# Changing a nanobody against a DUF1033 family protein

The target is a DUF1033 family protein from Bacilli, or possibly one domain of it.

Target sequence: MYEVIYMKADFEPWWMFEGWEEEVLSRQTFFDECHAMNFLEETLSNLRVKYKNESVKKNCFFAFWSENEKLSCEACSDDLQIYHGIILLFEGRPYSKWK

The binder is a 125-residue nanobody, numbered sequentially along its chain rather than by an antibody scheme.

Starting sequence: QVQLQESGGGLVQAGGSLRLSCAASGGTDGITMMGWFRQAPGKEREFVAASIWGSGRTYYADSVRGRFTISRDNAKNTVYLEMNSLKPEDTAVYYCAAGVRITRGERGLEADDFWGQGTQVTVSS

Predicted structure:
Amino acid sequence: MYEVIYMKADFEPWWMFEGWEEEVLSRQTFFDECHAMNFLEETLSNLRVKYKNESVKKNCFFAFWSENEKLSCEACSDDLQIYHGIILLFEGRPYSKWK
Amino acid sequence: QVQLQESGGGLVQAGGSLRLSCAASGGTDGITMMGWFRQAPGKEREFVAASIWGSGRTYYADSVRGRFTISRDNAKNTVYLEMNSLKPEDTAVYYCAAGVRITRGERGLEADDFWGQGTQVTVSS
């Protein structure tokens, strides 16, 4: 079972800091790999239109941001940089092509 | 290229305290976070604590919350881990990690992260 996770946080999705699941905004589930990859590709294409900044980790974590999208944080030394995170999971774990 | 230098590990009795330091040098522009992970013998590496660079917001593993405090000195690109009320189960090699963001407008670049060599912390009963 494949999942495409969308989240927003002040950290890139690959860190998966404890509690990251509470930052998830949507989750799309697929039974087969082709449908998951098509949805992922469409999702990434849409985000690439909206955001000029993108980083990737292990081909299953994607972070998109705009430097002007920040939240104020009074208890912090500076504003919070917001990342739009996409995670591809297989069987509840980060997707890997290798068995 | 970022280089990380850890210090402060050692042997301490249960209930004791240690303070770890990690200084980043080299190409330190673009650091997004610095933090600590640990690995005990026969176990997988696990998250301990992180400080988001810039904001200073902190994250902790549940197993250390309330006992460990992460802090930073942005001017020196240094992060500290103050460990109190140490337990034998805190025994591990502690690794400093740094994330670095590439902001040149290039798409799909693999994110860079850097790791120290590790420092041993041993807590005796």

The target's site includes an aromatic patch (F11, W14, W15, F17) with the acidic D10, E12 and E18 alongside. It also takes in strand residues such as S55, K57, W65 and Y83, and a loop around C76 and S77. The binder initially meets it with all three CDR loops and part of its framework.

All structures and binding effects here are model predictions, so experiments might show something different. Each step changes the parent, meaning the best design so far.

## Step 1: A50L/R57S

The A50L/R57S variant probably binds much less strongly. In the parent's CDR2, A50 rests against target F17 and R57 forms a salt bridge with target D10. Leucine may crowd the ring, while serine lacks the arginine's reach and charge. The variant has no reliable docked position, and the starting design remains the parent.

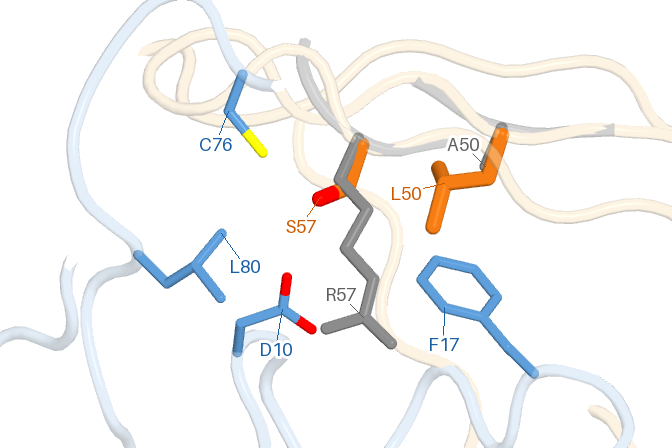
Binder changes A50L/R57S near target D10 and F17, with old side chains gray, new ones orange and target residues blue. These views use one predicted model apiece and draw its polar contacts as dashes; some don't hold up in repeat predictions, and the text doesn't count them.

## Step 2: R101M/R107F/E110I

This triple substitution in CDR3 enhances predicted affinity. R101 lies against target W65 and hydrogen-bonds to Y83, whereas methionine packs against both rings. F107 gives up the arginine's hydrogen bonds to the backbone of target R48 and Y51 and only grazes K52. I110 trades the glutamate's contacts with target K57 and K58 for a light touch on S55 and W65.

Binder L109 shifts its backbone hydrogen bond from target V56 to N53, and binder A97 reaches W15. Binder T32 and R72 lose their hydrogen bonds to target E12 and S77. Nonpolar side chains may suit the surface around W65, though no single change can take the credit. This variant becomes the parent.

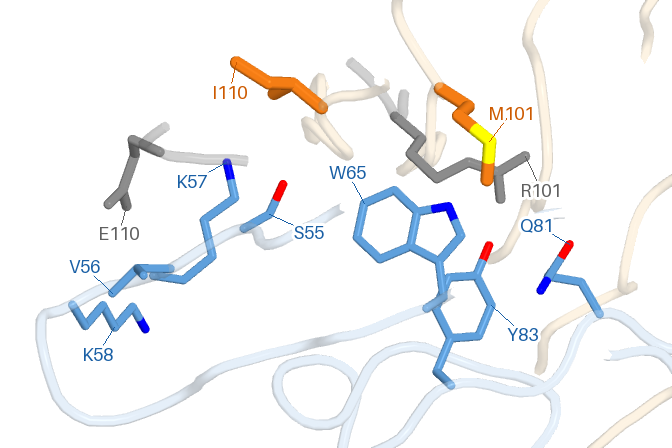
R101M/E110I beside target S55, K57, W65 and Y83.

## Step 3: A98P/L109K

On a quick pass, A98P/L109K seems to hurt modelled binding badly. In the parent's CDR3, A98 brushes target W15, while L109 lies against E67 and bonds to N53 through its backbone. Proline may distort the base of the loop, and lysine replaces a nonpolar contact with a charge. No convincing complex emerges, so both changes are dropped.

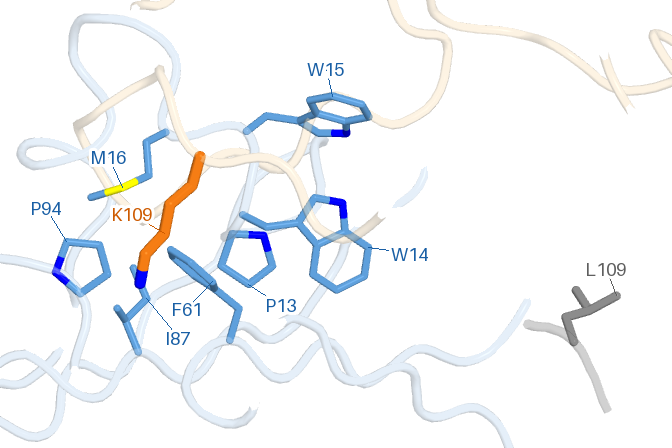
L109K with target W14, W15, M16 and F61.

## Step 4: T32S/G99R/T103Q

Given T32S/G99R/T103Q, the variant is expected to fall far short of the parent. T32 in CDR1 skims target E12 and Y83. In CDR3, G99 lies just beside target W15, and T103 makes no lasting contact. Arginine may not fit where glycine sat, but the variant's placement is too uncertain to tell. The parent stays.

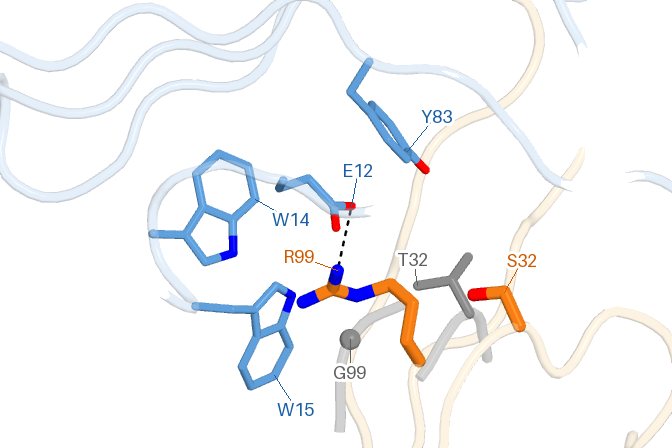
T32S/G99R near target E12, W14, W15 and Y83.

## Step 5: Y59W/I110L/A111Y

Checked in silico, Y59W/I110L/A111Y looks like a major downgrade. The parent's Y59, in CDR2, hydrogen-bonds to target D10 and lies against F11 and F17. In CDR3, A111 nestles among target E12, W14 and W65, while I110 makes only light contact. Tryptophan removes the hydroxyl, and tyrosine probably overfills the alanine's space. The variant does not dock reliably and is set aside.

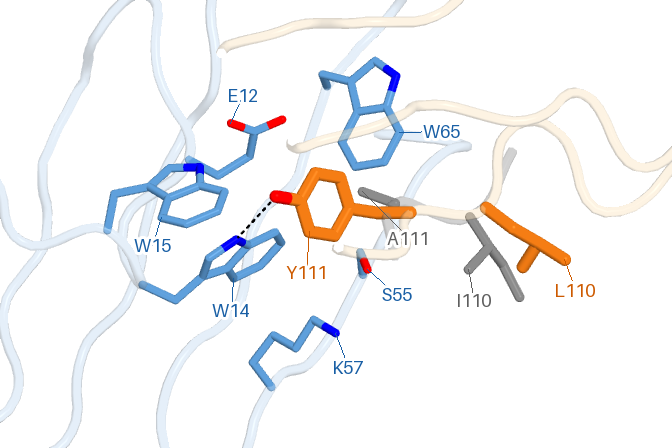
I110L/A111Y among target E12, W14, S55 and W65.

## Step 6: I110E/A111P

The model says I110E/A111P greatly weakens the interface. Glutamate returns a charge to the position near target W65. The backbone of binder A111 hydrogen-bonds to target S55, and proline, with its rigid ring and missing amide hydrogen, could disrupt that arrangement. With no trustworthy pose to confirm either effect, the parent is kept.

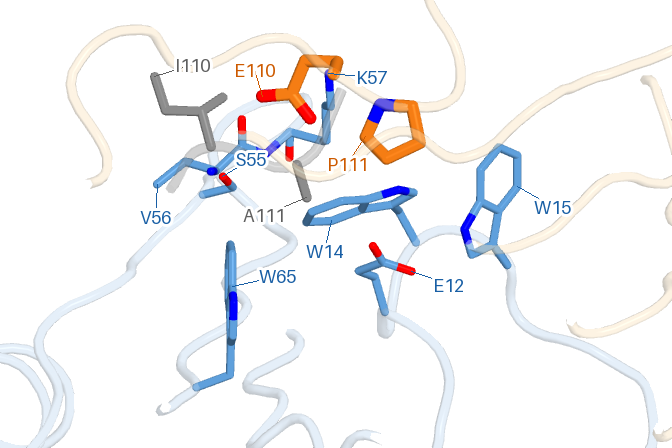
I110E/A111P near target W14, S55, K57 and W65.

## Step 7: G54L/Y59R

The G54L/Y59R variant probably binds far more weakly. G54 in CDR2 sits at the edge of target S77 and D78, where leucine may strain the loop. Arginine could in principle pair with target D10, but it lacks the ring that Y59 sets against F11 and F17. The binding mode is unresolved, and neither change is kept.

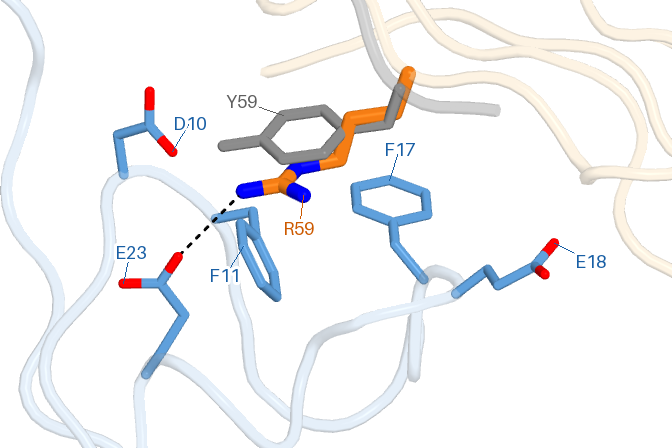
Y59R beside target D10, F11, F17 and E18.

## Step 8: G99I/G108D

The G99I/G108D substitution sharply reduces predicted affinity. Both CDR3 glycines touch the target only lightly, G99 at W15 and G108 at K52 and N53. Glycine allows backbone angles that other residues disfavor, so loop shape may matter more here than a possible attraction between aspartate and K52. No dependable pose results, and the parent stands.

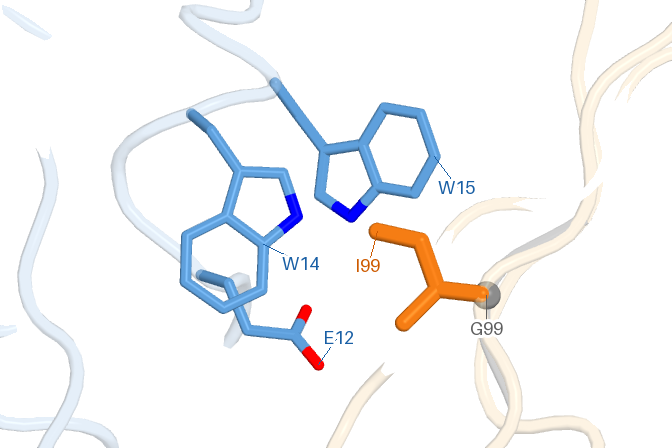
G99I near target E12, W14 and W15.

## Step 9: A50M/A111Y

A first look at A50M/A111Y suggests severe harm to modelled binding. Both binder alanines lie against target rings, A50 on F17 and A111 on W14 and W65. Larger side chains may push these surfaces apart, although the model cannot place the variant well enough to show it. The alanines stay.

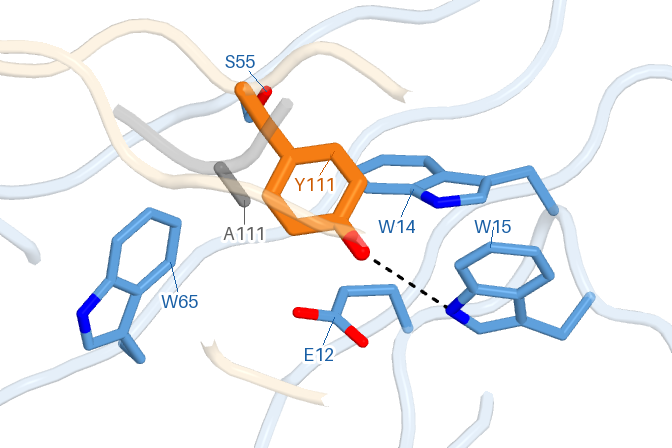
A111Y among target E12, W14, W15 and W65.

## Step 10: Y59F/F107I

With Y59F/F107I, the variant is expected to trail the parent by a wide margin. F59 still lies against target F11 and F17 but has no hydroxyl to bond with D10. I107 grazes target K52 just as the phenylalanine does. Binder R57 gains packing on D10, while binder S55 loses its backbone hydrogen bond to target S77.

The missing polar contacts are a plausible cause, though the change at 107 may contribute. The parent is unchanged.

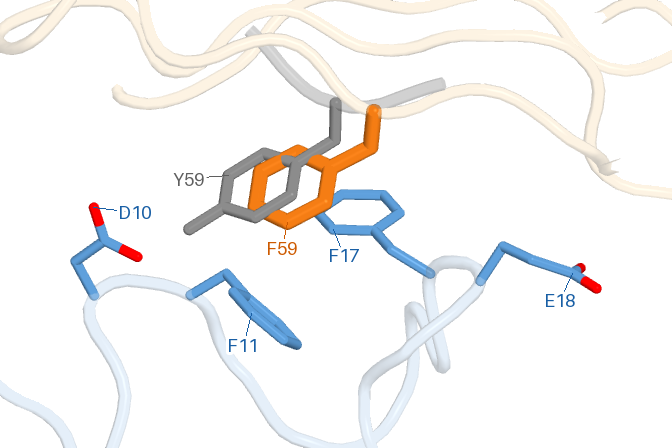
Y59F beside target D10, F11 and F17.

## Step 11: M101R/I110E

In silico, M101R/I110E looks like a steep downgrade. It restores two starting residues while keeping F107. R101 packs against target W65 and Y83, hydrogen-bonds to Y83 and forms a salt bridge with E12, while E110 just brushes V56. Elsewhere, binder I52 gains contact with target F17, but binder M33 loses F17, F37 loses W15, and E44 loses a salt bridge to target R93.

The new salt bridge is evidently not enough, perhaps because the aromatic patch is less well covered. The result suggests that M101 and I110, as a pair, matter to the parent, which keeps both.

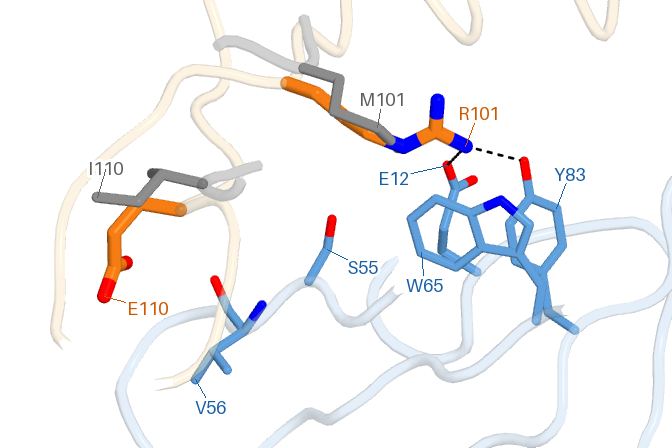
M101R/I110E near target E12, V56, W65 and Y83.

## Step 12: G54K/S55R/A111S

According to the model, G54K/S55R/A111S weakens the interface severely. Binder S55 lies against target C76 and pairs backbone to backbone with S77. Positive charges might seem suited to the nearby target D78 and D79, but long side chains could disturb this close approach. Serine at 111 also puts a polar group near the target's tryptophans. The variant finds no clear pose and is discarded.

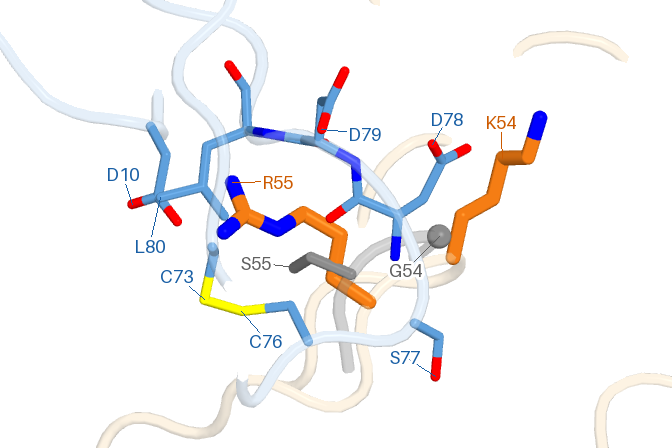
G54K/S55R beside target C76, S77, D78 and D79.

## Step 13: S55D/F107L/G108S

The S55D/F107L/G108S variant probably binds much less tightly. Aspartate brings a negative charge toward the acidic target loop that binder S55 contacts. Since the variant with arginine also fares poorly, size may matter there as much as charge. The CDR3 changes alter light contacts with target K52 and N53. No reliable complex helps separate these effects, and the parent stays.

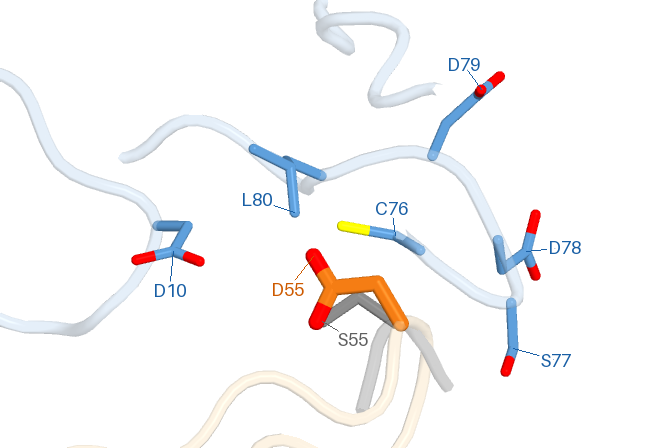
S55D near target C76, S77, D78 and D79.

## Step 14: G99V/A111V

The G99V/A111V substitution greatly lowers predicted affinity. It puts branched side chains at two small CDR3 positions, one beside target W15 and the other against W14 and W65. Valine is nonpolar, but even its modest bulk may be too much here. The docking is uncertain, and neither change goes forward.

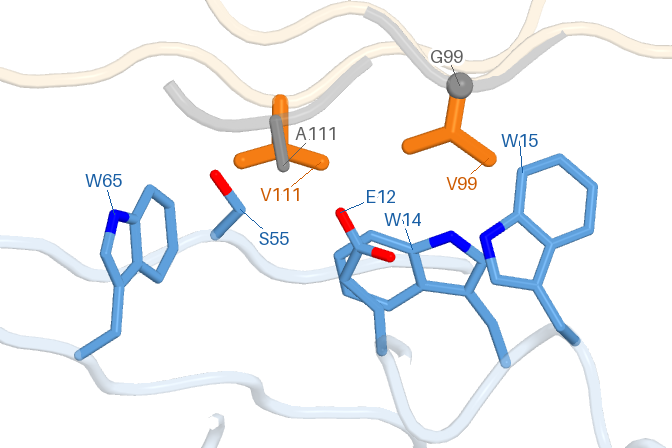
G99V/A111V among target W14, W15 and W65.

## Step 15: R57Y/A111G

At first pass, R57Y/A111G seems very damaging to modelled binding. Tyrosine cannot reproduce the salt bridge from binder R57 to target D10. Glycine removes the methyl group that A111 tucks against target W14 and W65, and may loosen CDR3. Either loss could explain why no credible pose appears. The parent is retained.

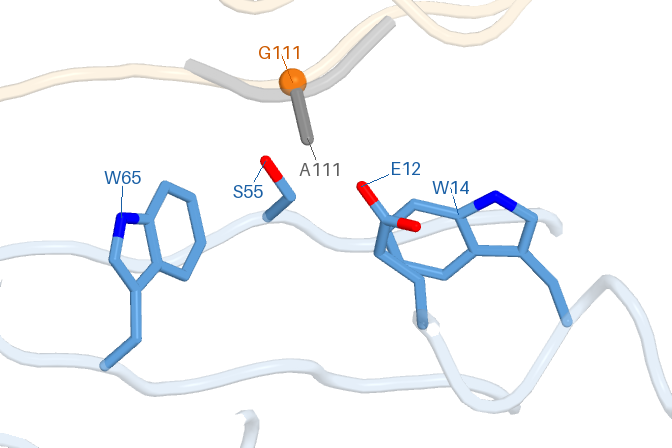
A111G beside target E12, W14, S55 and W65.

## Step 16: T32S/M101V

Given T32S/M101V, the variant is expected to surpass the parent in binding. S32 skims target E12 and Y83 as the threonine does. V101 only brushes target E12, W65 and Y83, whereas methionine packs against both rings. Framework R45 also comes near the like-charged target K58.

These contacts do not explain the gain. Valine might help set the shape of CDR3, but its effect cannot be separated from the serine's. This variant becomes the parent.

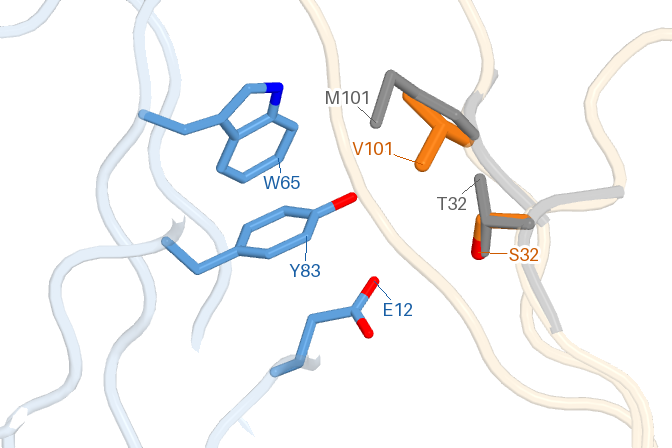
T32S/M101V near target E12, W65 and Y83.

## Step 17: G99R/T103Q

Checked computationally, G99R/T103Q looks like a large downgrade. As in step 4, arginine replaces the glycine beside target W15, and glutamine replaces a threonine with no steady contact. The pair again yields no dependable pose, now with V101 present, and is dropped.

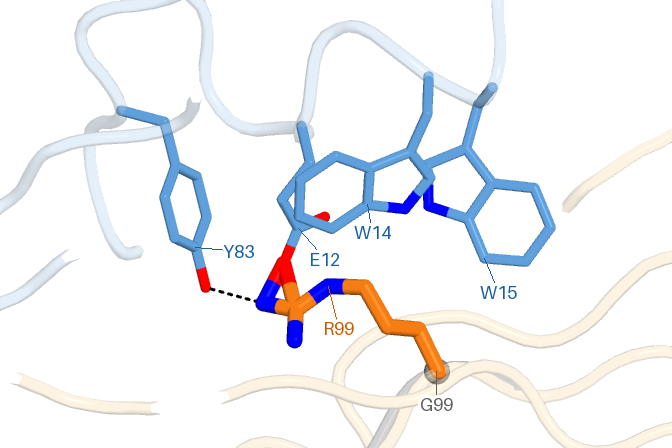
G99R near target E12, W14, W15 and Y83.

## Step 18: I52L/G99R

The model says I52L/G99R weakens the interface drastically. I52 in CDR2 lightly touches target D10, F11 and F17, and leucine keeps its size and nonpolar character. G99R now appears without T103Q, yet the variant again cannot be placed reliably. This points toward a need for glycine beside target W15, though I52L may contribute. The parent stays.

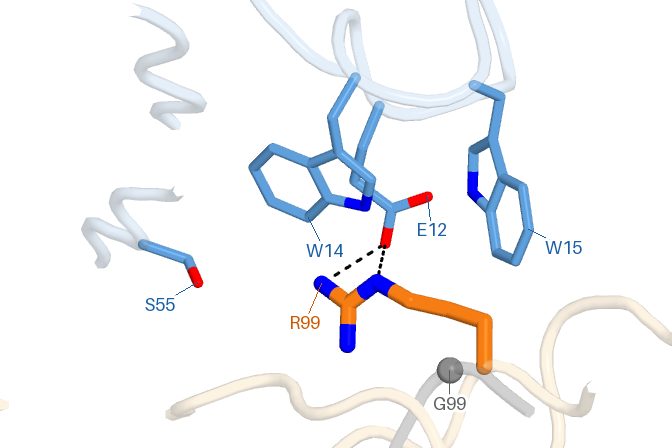
G99R beside target E12, W14, W15 and S55.

## What the predictions favor

The best design comes from step 16 and carries T32S/R101V/R107F/E110I relative to the start. It is predicted to bind better than the starting nanobody, with a confidently modelled interface.

Final sequence: QVQLQESGGGLVQAGGSLRLSCAASGGTDGISMMGWFRQAPGKEREFVAASIWGSGRTYYADSVRGRFTISRDNAKNTVYLEMNSLKPEDTAVYYCAAGVVITRGEFGLIADDFWGQGTQVTVSS

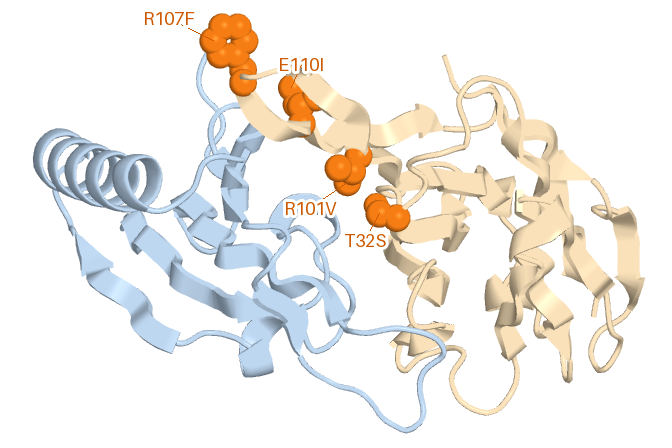
The whole final complex, with the target pale blue, the binder pale orange and side chains that differ from the start as orange spheres.

The predictions favor largely nonpolar cover for the target's aromatic patch. Binder M33, F37, A97 and W115 meet target W15, while M33, F47, A50 and Y59 meet F17. Polar contacts flank this core: binder R57 and the Y59 hydroxyl engage target D10, and binder D112 and D113 pair with target K57. Backbone hydrogen bonds link binder S55 to target S77, binder L109 to target N53, and binder A111 to target S55.

Near target W65, the predictions favor nonpolar residues at binder positions 101 and 110 over the arginine and glutamate pair. They also favor keeping A50, G54, S55, G99, G108 and A111 small, with alanine preferred at 111 even to glycine or serine. Because every variant combines changes, these preferences are inferences. The changes to avoid appear to be added bulk or charge at those small positions, proline in CDR3, and loss of the groups that engage target D10.